The target is an HPt domain-containing protein from Flavobacteriaceae.

Target sequence: MNLSENSNLSNNKLYNLDVIDKMCRGNKEQIIKMVEVFIDQISEAILEMEAAYSENDIVKFKKITHKIKPTLTYYGTSTLEKKLVLTENLVSKEIPSDELKLEISNLKSISKEVINEMKNDFKITNI

Starting minibinder sequence: MSAEEVARELEERMRELLEIAKEQAKKKDYDPKEAAESFAKHLAEALTRLTGATVTAEVREEDGKVKIEVTGTVTEGGKEYTVRLVKAL

Predicted complex (target, then binder):
Amino acid sequence: MNLSENSNLSNNKLYNLDVIDKMCRGNKEQIIKMVEVFIDQISEAILEMEAAYSENDIVKFKKITHKIKPTLTYYGTSTLEKKLVLTENLVSKEIPSDELKLEISNLKSISKEVINEMKNDFKITNI
Amino acid sequence: MSAEEVARELEERMRELLEIAKEQAKKKDYDPKEAAESFAKHLAEALTRLTGATVTAEVREEDGKVKIEVTGTVTEGGKEYTVRLVKAL
């Protein structure tokens, strides 16, 4: 099967800050502060989701995913957003624990990739 | 920055961010309460970093509408100043 990897050629980044740039009126120092906000919020959400999963608290897990989803849109993190939706769907279907654990691990991995890419691009070392 | 200047910037940023959030919410057809809660958390943290004020946000349902109340607190000379804005989504 020949799948084109060029279907999304917009800089090949895991995020898109066009909305954030508008919010900051092009001010680069402010854009960096907003990226730091994102990193903090996503890192906290992942930790909270892992805690909810370990407690077998499905209601809490879904609440966390619903709360962070719009933020993923604001930062143009479409790959991460797609993974979040997939994980949320599996939780809603009460999928066996091993499969759900794998998908949560995949979600965490993609989150780390996004955060690392942002940290590298913006030279963020204080978080 | 004086407390008055921080309060003015806080109000301006609140209005700008709320308008952008409303436009984004329309595009994604989000559940209004969940979108408001996510926006309130993001807004409070963002405004704190952008202005230096201590900012909190709460989501309420009133009269069948979802509302966001944003409160910023600025301290100058030992006196506390409060800025509040309420916006329906």
């Amino acid at each position: 099967m020949n799948l084109s990897e060029n279907s999304n050629l917009s800089n090949n980044k895991l995020y898109n800050l066009d909305v954030i740039d508008k919010m900051c009126r092009g001010n680069k120092e402010q854009i960096i502060k907003m990226v730091e906000v994102f990193i903090d919020q996503i890192s906290e959400a992942i930790l909270e989701m892992e805690a909810a999963y370990s407690e077998n608290d499905i209601v809490k897990f879904k609440k966390i995913t619903h709360k962070i989803k719009p933020t993923l849109t604001y930062y143009g993190t479409s790959t991460l957003e797609k993974k979040l939706v997939l994980t949320e769907n599996l939780v809603s279907k009460e999928i066996p624990s091993d499969e759900l654990k794998l998908e949560i691990s995949n979600l965490k991995s993609i989150s780390k990739e996004v955060i690392n890419e942002m940290k590298n691009d913006f030279k963020i070392t204080n978080i | 920055m004086s407390a008055e200047e921080v309060a003015r910037e806080l109000e301006e940023r609140m209005r700008e961010l709320l308008e952008i959030a409303k436009e984004q919410a329309k595009k994604k057809d989000y559940d209004p309460k969940e979108a408001a809660e996510s926006f309130a958390k993001h807004l409070a943290e963002a405004l704190t970093r952008l202005t230096g004020a201590t900012v909190t946000a709460e989501v309420r349902e009133e009269d069948g509408k979802v509302k966001i109340e944003v409160t910023g607190t600025v301290t100058e000379g030992g006196k506390e100043y409060t800025v509040r804005l309420v916006k329906a989504l």

All structures and substitution effects described here are computed predictions, not measurements.

Candidate 1, Q24R, is likely, relative to the running best, detrimental to binding the target. The binder's Q24, in helix 1, rests against target Y74. With the longer, charged arginine, no reliable pose emerges, so the cause remains uncertain.

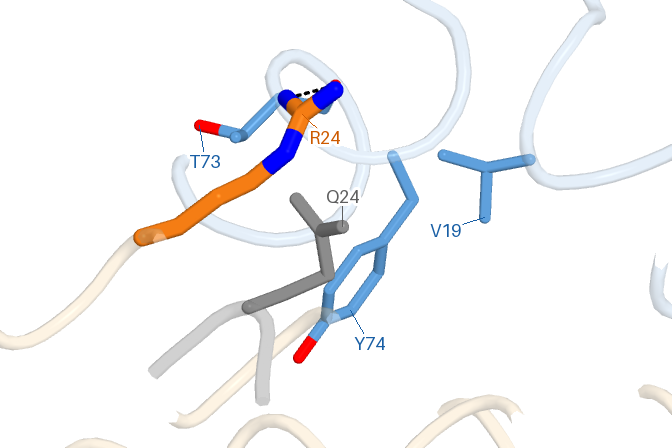
Q24R near target V19, T73 and Y74, with the old side chain gray, the new one orange and target residues blue. Throughout, dashed lines are the polar contacts of just the one model drawn; only those that persist from model to model count as bonds in the text.

Candidate 2, E34S/K41L, renders the binder neither more nor less potent in the prediction. In helix 2, serine preserves the glutamate's hydrogen bond and packing with target H66. Leucine trades a salt bridge to target E44 for contact with target K67. Neither original charge appears essential.

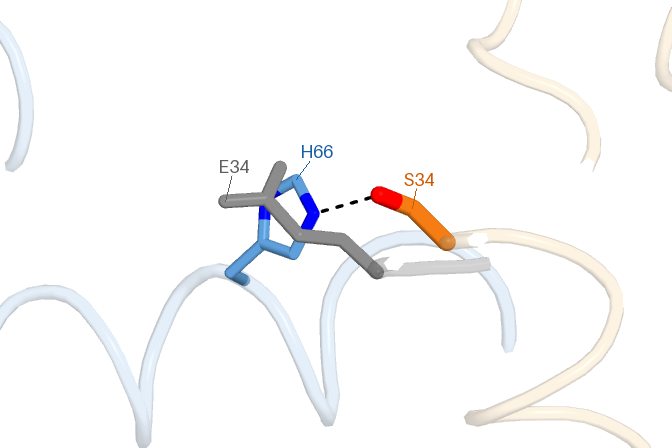
E34S beside target H66.

Candidate 3, E16K/I20R/A35G, is predicted to make the binder stick far less tightly. No dependable complex forms. The binder's E16 had paired with target R25, I20 had lain against target K22 and M23, and A35 had grazed target P70. New positive charges may be repelled here, and glycine may loosen helix 2, but these effects cannot be separated.

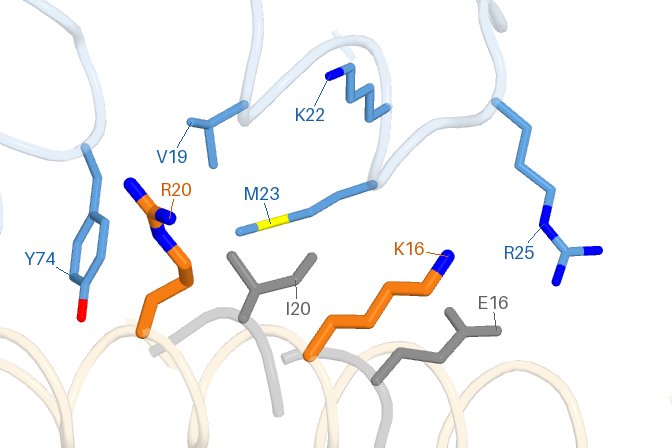
I20R and E16K with target V19, K22, M23, R25 and Y74.

Candidate 4, A40F, is likely neutral for binding. Neither side chain at this helix 2 position steadily touches the target, and gains and losses elsewhere apparently balance. The starting design remains the running best.

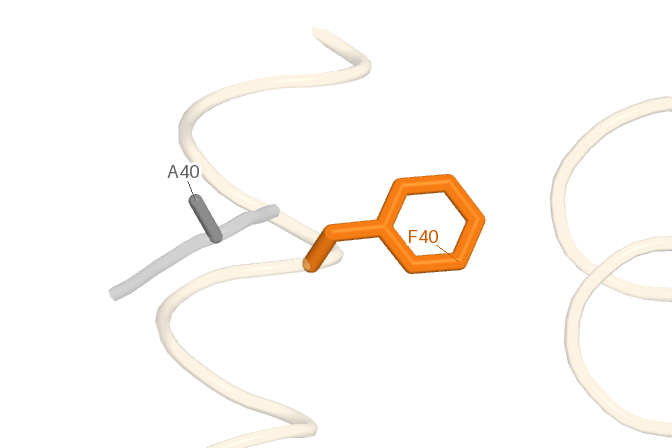
A40F, with no target residue close enough to draw.

Candidate 5, S38A/H42S, renders the binder far more potent in the prediction. In helix 2, A38 gives up the serine's hydrogen bonds to target K67 and T71 but stays against target P70. The bulky H42 had contacted target Q41 and Y75. S42 instead nestles against target P70 and Y74, hydrogen bonding to T71 and Y74, the latter through its backbone as well. The binder's L43 also reaches target Y74. Smaller side chains plausibly let the helix seat more closely. Both substitutions enter the running best.

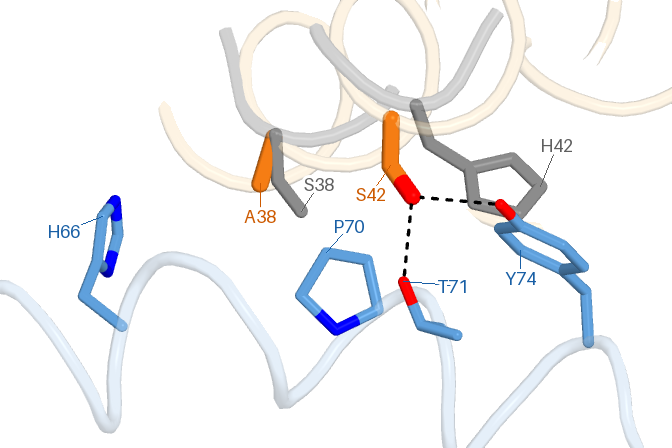
H42S and S38A with target H66, P70, T71 and Y74, the old binder overlaid on the new pose.

Candidate 6, A25T, is expected to make the binder stick more tightly. Neither residue at this helix 1 position makes a lasting target contact, so the interface offers no explanation. T25 is carried forward.

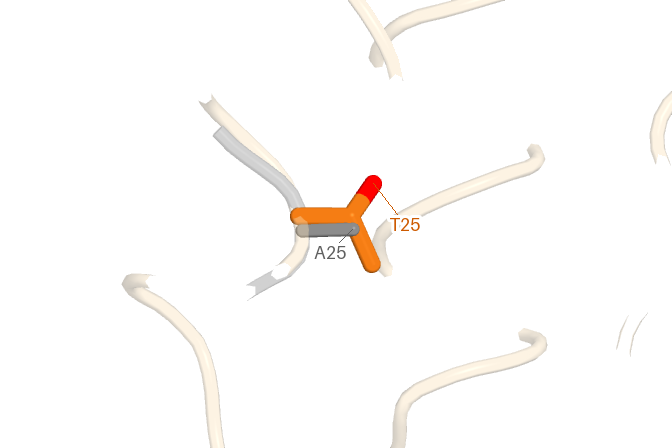
A25T, with no target residue within drawing range.

Candidate 7, I20W, is likely very detrimental to binding. In helix 1, isoleucine fits against target V19 and M23. Tryptophan keeps V19 and reaches target L3, T73 and Y74, but leaves M23. Broader contact seems a poor exchange for a compact hydrophobic fit.

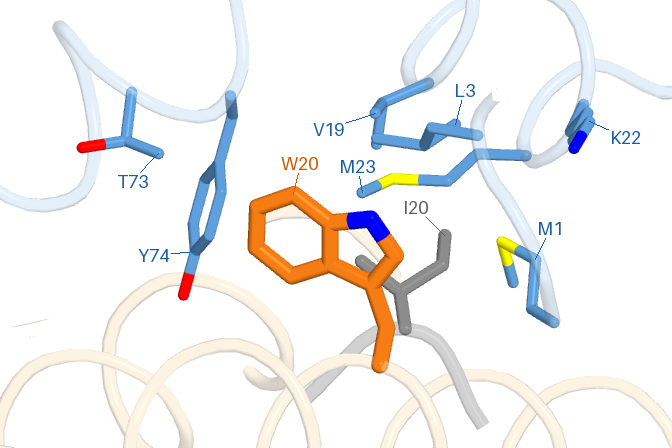
I20W among target L3, V19, M23, T73 and Y74.

Candidate 8, A35V, renders the binder much less potent in the prediction. The alanine in helix 2 has no persistent contact, whereas valine brushes target P70 and Y74. The binder's F39 and S42 both lose P70, suggesting that the branched side chain pushes better contacts apart.

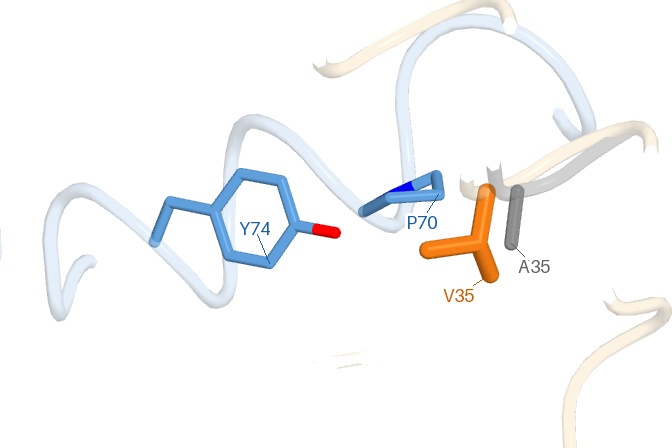
A35V near target P70 and Y74, the old binder overlaid on the new pose.

Candidate 9, A46P, is modelled to make the binder stick far less tightly. Proline presses on target M34 and V37, which alanine only skims. However, it lacks the amide hydrogen needed to bond with the preceding turn of helix 2. That distortion may explain why the binder's S42 loses its backbone hydrogen bond to target Y74.

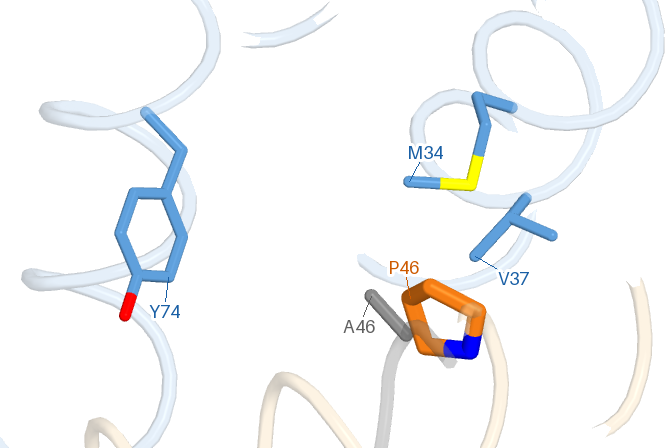
A46P beside target M34, V37 and Y74.

Candidate 10, E12R/E16M/L43Y, is likely strongly detrimental to binding. In helix 1, R12 replaces a salt bridge to target R25 with a like-charge encounter, although it hydrogen bonds to the backbone of target M23. M16 firms up a faint contact with M23 and adds target V19. In helix 2, Y43 touches target M23 and Y74 as leucine did, but the binder's S42 loses its hydrogen bonds to Y74. Crowding by the tyrosine is one possible cause.

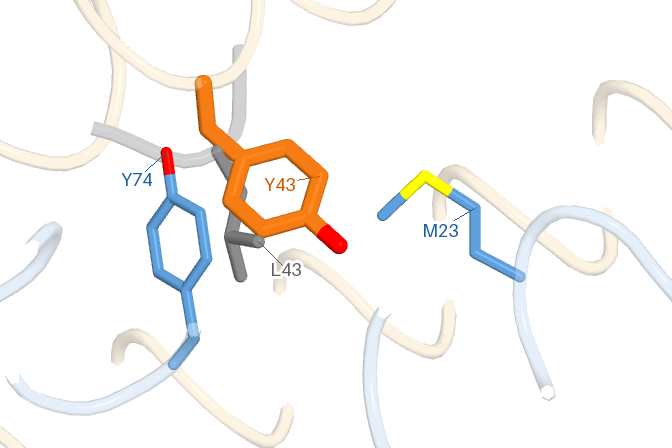
L43Y beside target M23 and Y74.

Candidate 11, E12R/L17M/A38S, leaves the binder's predicted potency about the same. R12 again forfeits the salt bridge to target R25, while the binder's R13 ceases to crowd that charge. M17 loses leucine's slight touch on target M23, and S38 meets target P70 as alanine does. This tolerance hints that H42S mattered more in candidate 5, and that E12R alone does not explain candidate 10.

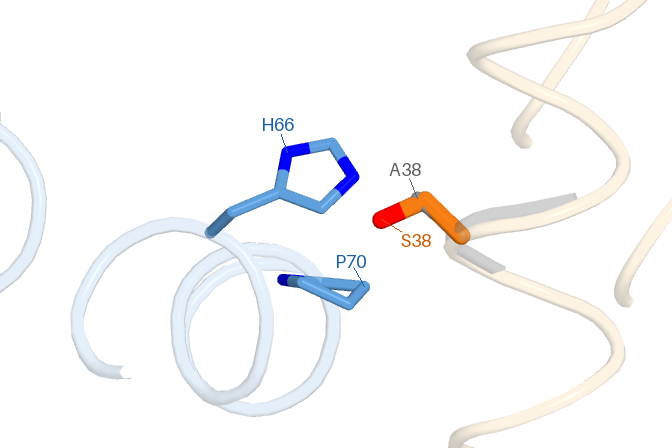
A38S near target H66 and P70.

Candidate 12, E34Y/L85G, is predicted to make the binder stick much less tightly. Y34 reaches target H66, which glutamate no longer holds in the running best. Yet the pose shifts, and the binder's I20, F39 and S42 each lose packing. Position 85, in strand 3, makes no steady target contact, but glycine there could weaken the supporting fold.

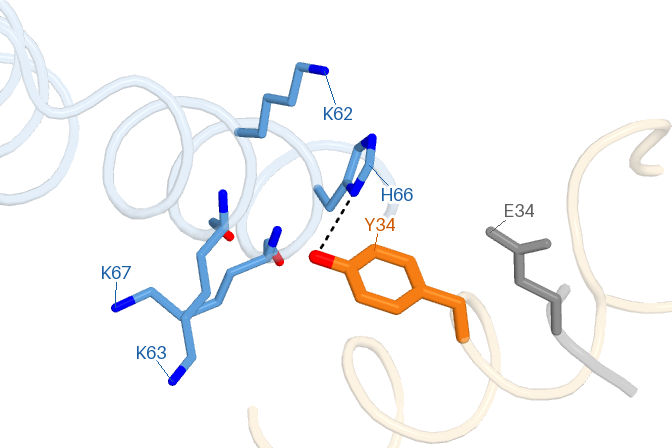
E34Y near target K62, K63, H66 and K67.

Candidate 13, R13N/A38W/S42F, is likely highly detrimental to binding. The complex cannot be placed with confidence. The binder's R13 had hydrogen bonded to target Q30, while A38 and S42 had sat against target P70. Aromatic rings probably overfill that close approach, and phenylalanine lacks serine's hydroxyl, though no substitution is isolated.

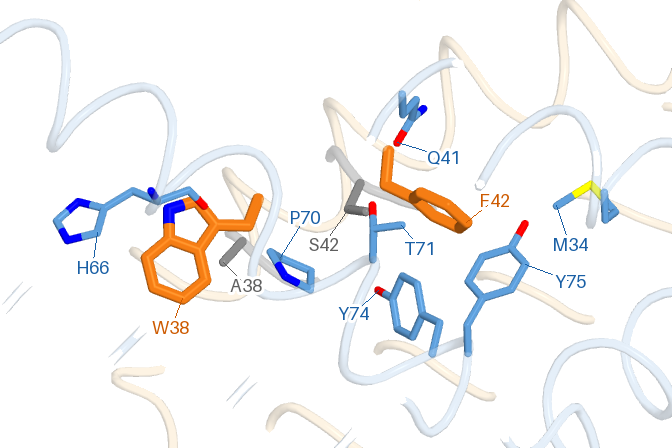
S42F and A38W among target H66, P70, T71, Y74 and Y75.

Candidate 14, E9D/A38I/A46I, renders the binder less potent in the prediction. In helix 1, D9 turns a marginal contact with target R25 into a salt bridge. I38 keeps target P70, and I46 packs against target M23 and M34. However, the binder's S42 loses its hydrogen bond to target T71 and its backbone bond to target Y74. Added bulk on either side may unseat it.

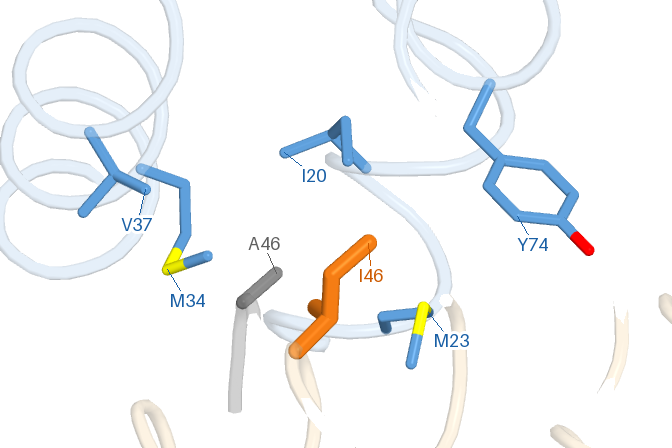
A46I among target I20, M23, M34, V37 and Y74.

Candidate 15, E34Y/E80R, is expected to make the binder stick less tightly. Y34 gains packing and a hydrogen bond with target H66, while position 80, in strand 3, stays clear of the target. These contacts do not explain the decline. Its smaller size does cast suspicion on L85G in candidate 12.

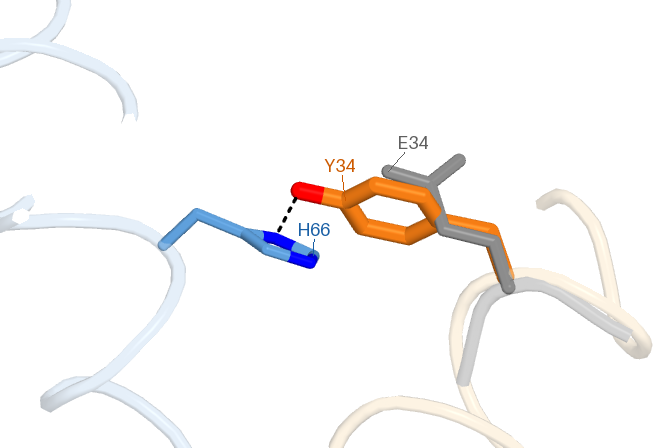
E34Y beside target H66.

Candidate 16, R13Q/E34Y/E80R, is likely beneficial for binding. Y34 now only grazes target H66, and R80 still makes no steady contact. The sole difference from candidate 15 is R13Q, which therefore earns the credit in this background. Glutamine gives up the hydrogen bond to target Q30 but removes a positive charge beside target R25, plausibly relieving repulsion. All three substitutions are kept.

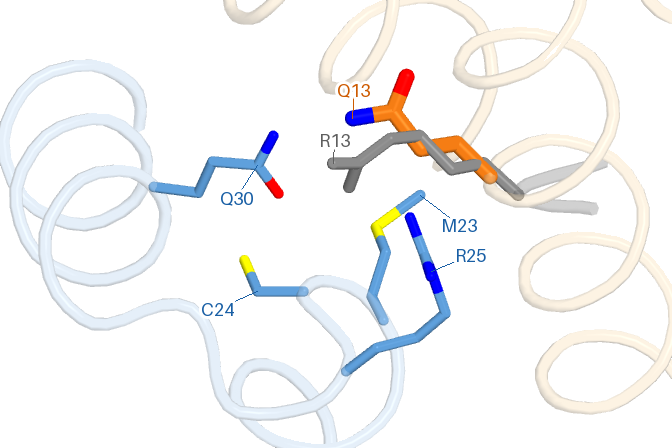
R13Q near target M23, C24, R25 and Q30.

Candidate 16 is the overall best, with a confidently modelled interface and far better predicted binding than the start. It carries R13Q/A25T/E34Y/S38A/H42S/E80R.

Final sequence: MSAEEVARELEEQMRELLEIAKEQTKKKDYDPKYAAEAFAKSLAEALTRLTGATVTAEVREEDGKVKIEVTGTVTEGGKRYTVRLVKAL

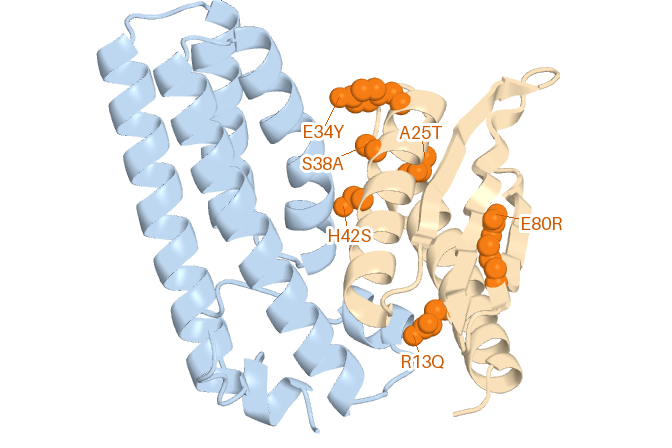
The final complex, with the target pale blue, the binder pale orange and side chains that differ from the start as orange spheres.

The predictions favor a binder whose helix 2 lies close against target P70, T71, T73 and Y74. Serine at binder position 42 supplies the hydrogen bonds, F39 supplies packing, and small side chains suit positions 35, 38 and 46. The binder's L17, I20 and L43 cover target M23 with medium-sized aliphatic groups. Farther along, its L50 meets target M34, and its R49 pairs with target E44.

Near target K22 and R25, the predictions favor acidic or neutral partners: the binder's E23 and E9 form the respective salt bridges, and position 13 does better with glutamine than arginine. They disfavor tryptophan at position 20, proline within helix 2 and, more tentatively, bulk around S42 or glycine at position 85. Extra contacts appear to be worth little when they disturb the fit around target P70 and Y74.